Client: The target is a death-on-curing family protein from Pasteurellaceae: MLYENTDNIFDIAALYAVAIAKAHAFPDGNKRTALVAMLTSLDLQGIEIEPNHGLDDTMVEVASSTIDFKQLSMHLQNLI

The starting nanobody, numbered sequentially, is: QVQLVESGGGLVQPGGSLRLSCVDSRSIISRSINNWYRQAPGKERELVAALINPTYTDYADSVKGRFTISRDNAKNTVYLQMRDLKPEDTAVYYCNLLDLRDIDNRPWGQGTQVTVSS

Structure prediction before any mutation:
Amino acid sequence: MLYENTDNIFDIAALYAVAIAKAHAFPDGNKRTALVAMLTSLDLQGIEIEPNHGLDDTMVEVASSTIDFKQLSMHLQNLI
Amino acid sequence: QVQLVESGGGLVQPGGSLRLSCVDSRSIISRSINNWYRQAPGKERELVAALINPTYTDYADSVKGRFTISRDNAKNTVYLQMRDLKPEDTAVYYCNLLDLRDIDNRPWGQGTQVTVSS
């Protein structure tokens, strides 16, 4: 029962960011790519978040596994 | 168990074109980041193209303008259209799907060989 809300648009956006940061999919710029993927995922759902909310520092925490996708999702929801 | 089957590789002359296909038996391409990697002999596997979401694609600098990633959700297939091929594109090409619901499970297929030689 704990896992039924995986379709939350903020959870999905956060999953993009975590997946890219952990996958090491790009030779460099993984944090920036993760950030853009997250924001464009929300933009596809009609949600715009201004890029100047300290999200670059947040992506450092994502890349280091200091925060997980649920914490990131909550953070995104608090920005709107 | 094999979840990814790449195809469409072959021998082609410089300047030629190939279209690679990747069929995934898990039917997860629409919820995944769709990637193409390549590995030349003696080198590390490198990302070539990524279809991250419907509005965001990214390419290695060495292939920008020549390669195009796409997908067909109905066919569970990811494509890599390669144009203006060069000898340095010679490699085994792999697709790999990063499932947003299961990011730790990233099996690799056998790949498809692309050889660019005159």
């Amino acid at each position: 029962m704990l896992y039924e809300n995986t379709d939350n648009i903020f959870d999905i956006a956060a999953l993009y960011a975590v997946a890219i940061a952990k996958a090491h999919a790009f030779p460099d710029g993984n944090k920036r790519t993760a950030l853009v993927a997250m924001l464009t995922s929300l933009d596809l759902q009609g949600i715009e978040i201004e890029p100047n909310h300290g999200l670059d520092d947040t992506m450092v925490e994502v890349a280091s596994s200091t925060i997980d996708f649920k914490q990131l999702s909550m953070h995104l929801q608090n920005l709107i | 168990q094999v979840q990814l089957v790449e195809s469409g590789g072959g021998l082609v002359q410089p300047g030629g074109s190939l279209r690679l296909s990747c069929v995934d038996s898990r039917s997860i391409i629409s919820r995944s980041i769709n990637n193409w990697y390549r590995q030349a002999p003696g080198k590390e596997r490198e990302l070539v193209a990524a279809l991250i979401n419907p509005t965001y694609t990214d390419y290695a600098d060495s292939v920008k303008g020549r390669f195009t990633i796409s997908r067909d959700n109905a066919k569970n297939t990811v494509y890599l259209q390669m144009r203006d091929l060069k000898p340095e594109d010679t490699a085994v090409y792999y697709c790999n799907l990063l499932d947003l619901r299961d990011i730790d499970n990233r099996p690799w297929g056998q790949g498809t060989q692309v050889t660019v030689s005159s």

Consultant: All structures and binding effects here are model predictions, so experiments might show something different.

Client: What does R101→Y do? The binder's R101, in CDR3, forms a salt bridge with target D7.

Consultant: Predicted affinity is higher, and this mutant becomes the parent. Y101 lies against target Y3, E4, N5, T6 and L15, with a backbone-to-backbone hydrogen bond to Y3. That broad contact probably outweighs the lost charge pair.

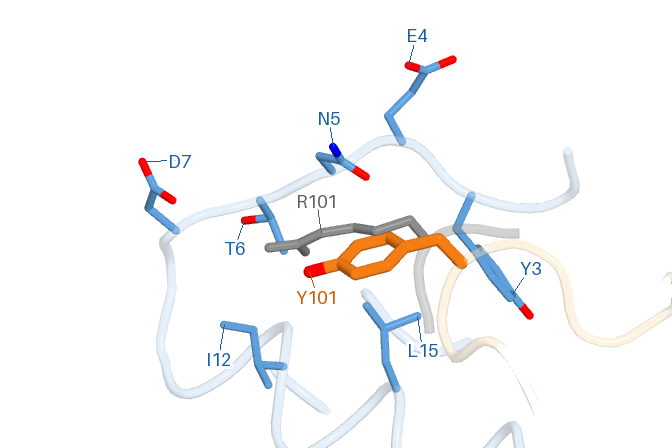
R101→Y beside target Y3 to D7, I12 and L15, with the old side chain gray, the new one orange and target residues blue. Each close-up shows one of several predicted models, with close polar atoms joined by dashes; the description keeps to bonds found in a majority of the models.

Client: And Y56→L in CDR2? The tyrosine rests on target T33, V36 and A37.

Consultant: That gives much lower predicted affinity, with no reliable binding position. Leucine may be too short to cover this helical surface as the ring does.

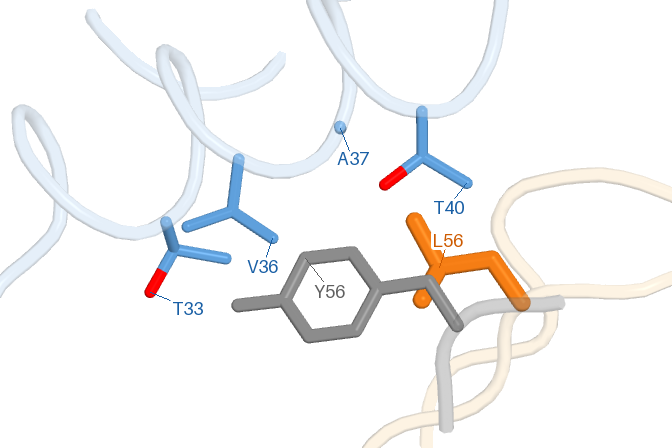
Y56→L with target T33, V36, A37 and T40.

Client: Next door, T55 touches target L44. What about T55→D?

Consultant: Predicted affinity is lower, and the complex becomes uncertain. A negative charge is likely a poor neighbor for a nonpolar leucine.

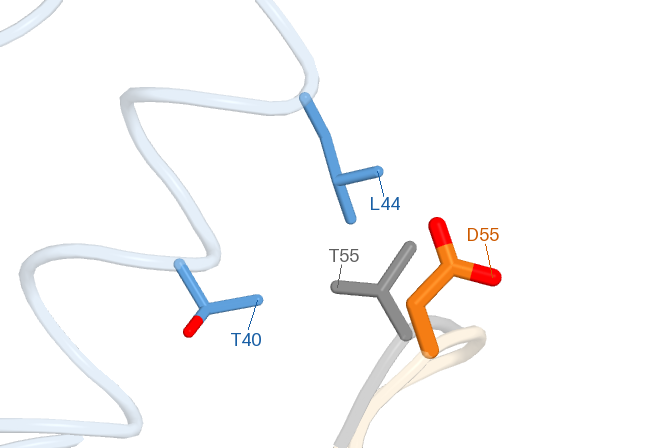
T55→D near target T40 and L44.

Client: How does R106→I fare? This CDR3 arginine only grazes target A23 and A25.

Consultant: The mutant has lower predicted affinity. I106 brushes just A23, although binder I103 gains contact with target K22. Such faint contacts don't explain the drop.

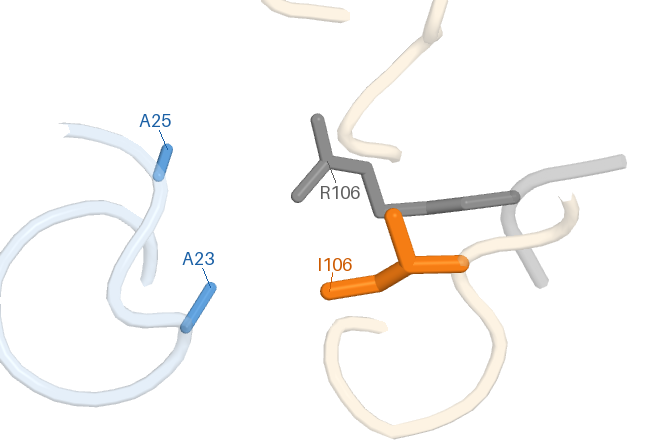
R106→I beside target A23 and A25.

Client: P54 in CDR2 also leans on target L44. What happens with P54→W?

Consultant: Predicted affinity comes out lower, without a dependable placement. Proline may hold the loop in shape, or tryptophan may be too bulky here.

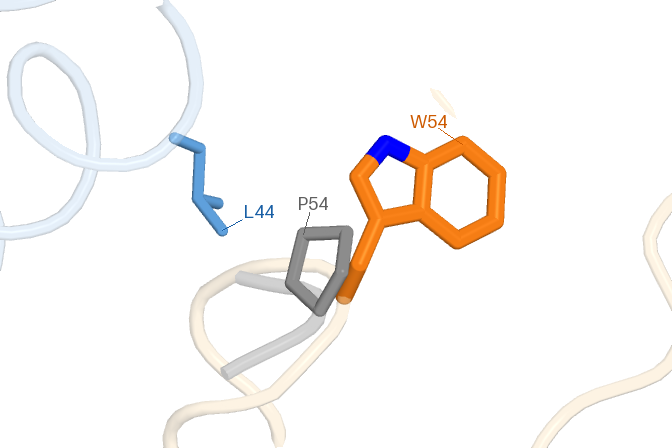
P54→W next to target L44.

Client: What about Y101→M, replacing the ring that lies along target Y3 to T6 and L15?

Consultant: It lowers predicted affinity and leaves the binding position unclear. Since tyrosine does better than both arginine and methionine, a flat ring seems to suit this site more than a flexible chain.

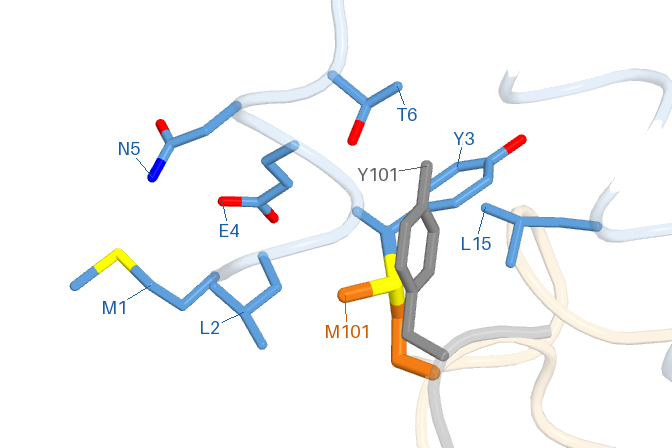
Y101→M with target M1 to T6 and L15.

Client: In CDR1, I33 sits against target Y16 and I20. How does I33→M do?

Consultant: Predicted affinity is far lower, and no convincing complex emerges. Methionine is also hydrophobic, so the site probably depends on isoleucine's branched shape.

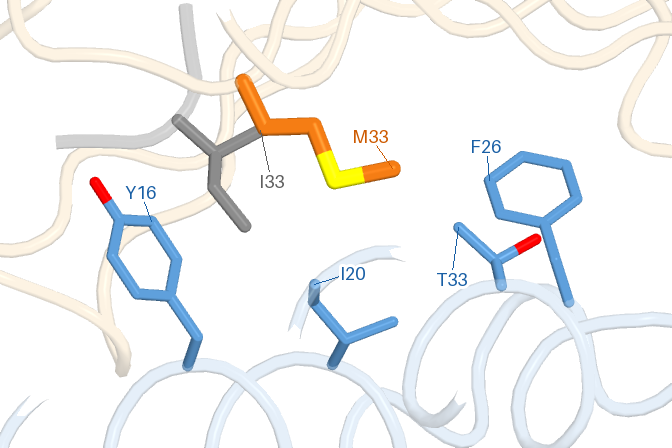
I33→M among target Y16, I20, F26 and T33.

Client: And I33→V, which keeps a branch facing target Y16 and I20?

Consultant: Again predicted affinity is much lower, with the placement in doubt. Valine is just one carbon smaller, which suggests that the fit needs isoleucine's length too.

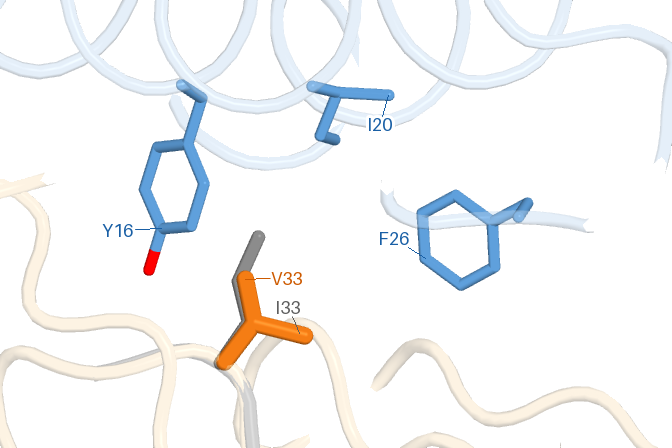
I33→V laid onto the parent's pose, with target Y16, I20 and F26.

Client: D102 in CDR3 makes only glancing contact with target M1 and L2. What does D102→L give?

Consultant: Far lower predicted affinity, and no trustworthy pose. The contacts don't account for that. Aspartate may support the loop's shape or favor a water-exposed spot.

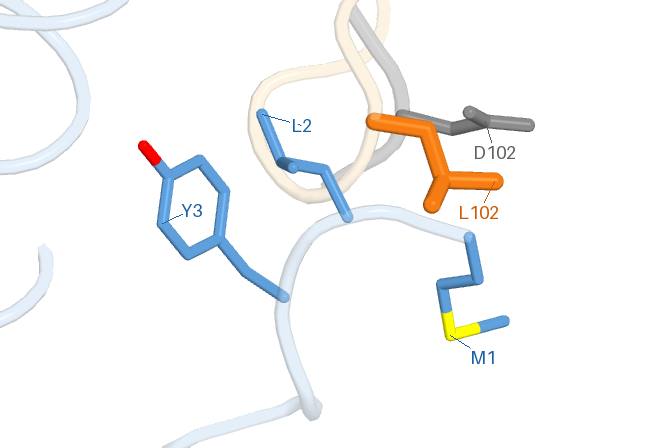
D102→L laid onto the parent's pose, with target M1, L2 and Y3.

Client: What about L100→I in CDR3? In the parent, the leucine meets target L15 and Y16.

Consultant: Predicted affinity is higher, so the mutation joins Y101 in the parent. I100 keeps both contacts and adds target A19. Meanwhile, binder I52 and N53 lose touch with target Y16, and N53 loses a hydrogen bond to the target's A37 backbone. Branching closer to the backbone may fit this helix well enough to offset those losses.

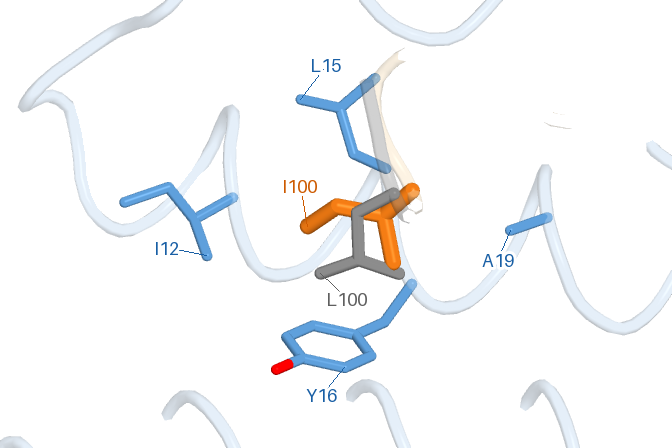
L100→I with target I12, L15, Y16 and A19.

Client: How does T55→D behave in this parent, where the threonine still touches target L44?

Consultant: Here predicted affinity is much lower, and the docking is again unresolved. A drop in both backgrounds supports the idea that aspartate is unwelcome beside that leucine.

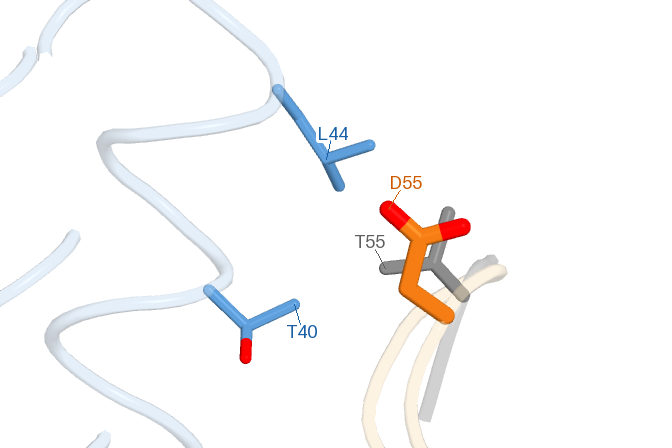
T55→D in the I100 parent, near target T40 and L44.

Client: And N53→L in CDR2? The asparagine hydrogen-bonds to target T40 and touches L44.

Consultant: This mutant has higher predicted affinity and becomes the parent. L53 nestles among target Y16, A37, T40, S41 and L44, while binder I52 gives up target A37. Filling this largely nonpolar patch between helices appears to be worth more than the hydrogen bond.

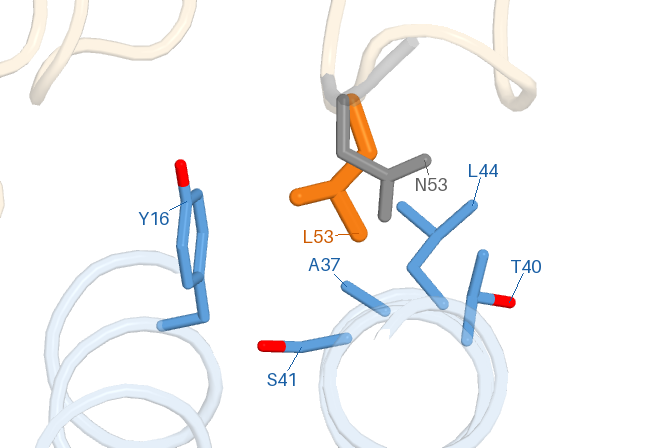
N53→L among target Y16, A37, T40, S41 and L44.

Client: What does I33→R do to the contact with target Y16 and I20?

Consultant: Predicted affinity is far lower, with no settled binding position. Arginine likely forces both extra length and charge into a snug hydrophobic site.

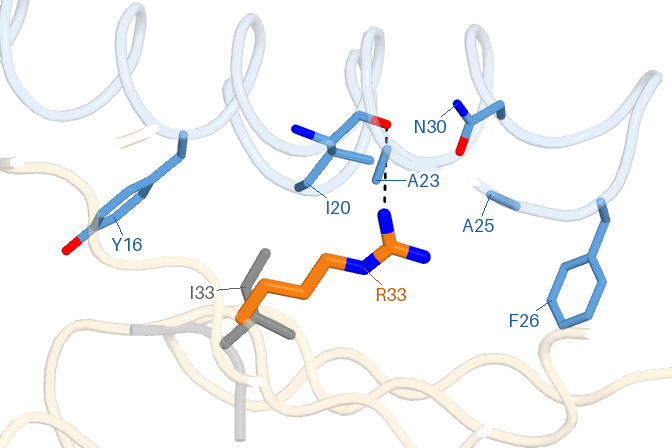
I33→R with target Y16, I20, A23, A25, F26 and N30.

Client: What if the threonine against target L44 changes by T55→M?

Consultant: Predicted affinity is about the same, so the parent stays. M55 makes no lasting target contact. Binder L53 loses target L44, and binder Y56 picks up target T40. Position 55's own contact thus looks dispensable, and aspartate's penalty may come from its charge.

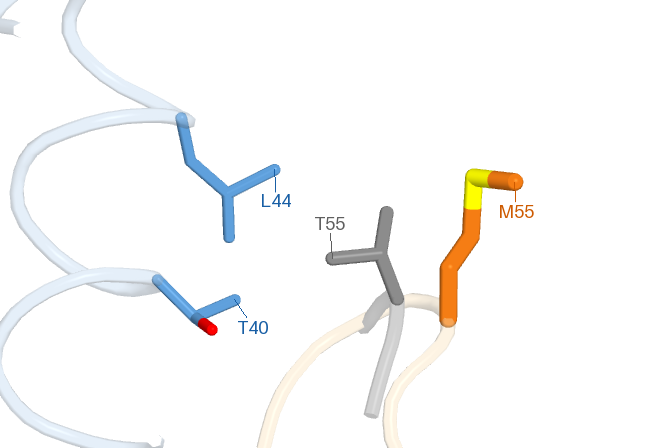
T55→M beside target T40 and L44.

Client: And R106→E, reversing the charge that skims target A23 and A25?

Consultant: The result is lower predicted affinity. E106 has no persistent contact with the target. Both replacements fall short of arginine, so its reach or positive charge may help in a way the contacts don't reveal.

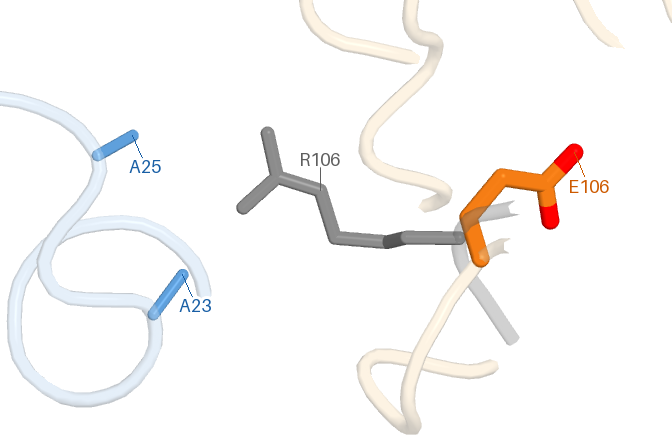
R106→E near target A23 and A25.

Client: L98 in CDR3 lies on target A19 and A23. How about L98→W?

Consultant: Predicted affinity is lower. W98 touches target A23, A25 and F26 but leaves A19, and binder R106 settles against target A23. The large ring probably fits the helix less closely than leucine, despite reaching further.

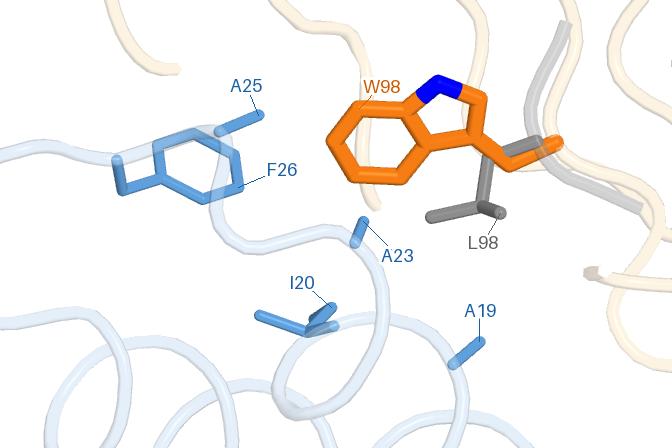
L98→W with target A19, I20, A23, A25 and F26.

Client: Which design is best overall?

Consultant: The one carrying N53→L + L100→I + R101→Y. Its predicted affinity is far higher than the starting nanobody's, and its interface is modelled with confidence.

Its sequence is: QVQLVESGGGLVQPGGSLRLSCVDSRSIISRSINNWYRQAPGKERELVAALILPTYTDYADSVKGRFTISRDNAKNTVYLQMRDLKPEDTAVYYCNLLDIYDIDNRPWGQGTQVTVSS

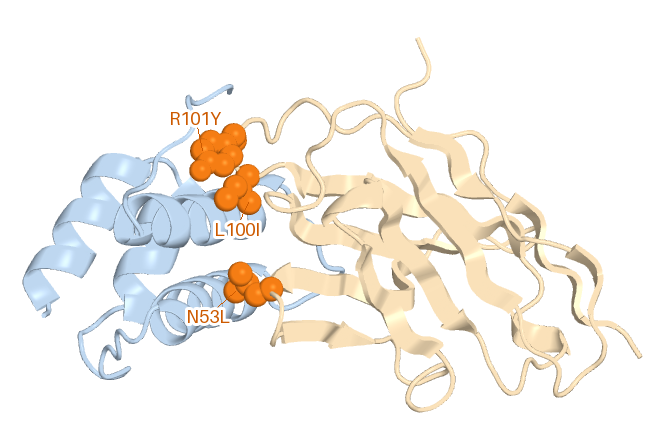
The whole final complex, with the target pale blue, the binder pale orange and the side chains that differ from the start as orange spheres.

Client: So what does this target want from a binder?

Consultant: The predictions favor closely fitted hydrophobic side chains on its helices. Target L15, Y16, A19, I20 and A23 are best covered by isoleucine at binder positions 33 and 100 and leucine at 98. Around target A37, leucine is preferred at binder 53 and tyrosine at 56. The target's N-terminal stretch favors tyrosine at binder 101, with its ring packing and backbone hydrogen bond.

Binder L47, A50 and I52 also surround target F26, and binder R31, Y37 and D104 add hydrogen bonds, though none of these is varied here.

The predictions argue against resizing binder I33, losing the ring at 56 or 101, placing tryptophan at 54 or 98, and putting aspartate at 55. They also favor keeping binder D102 and R106, since even a lightly touching residue can be costly to replace.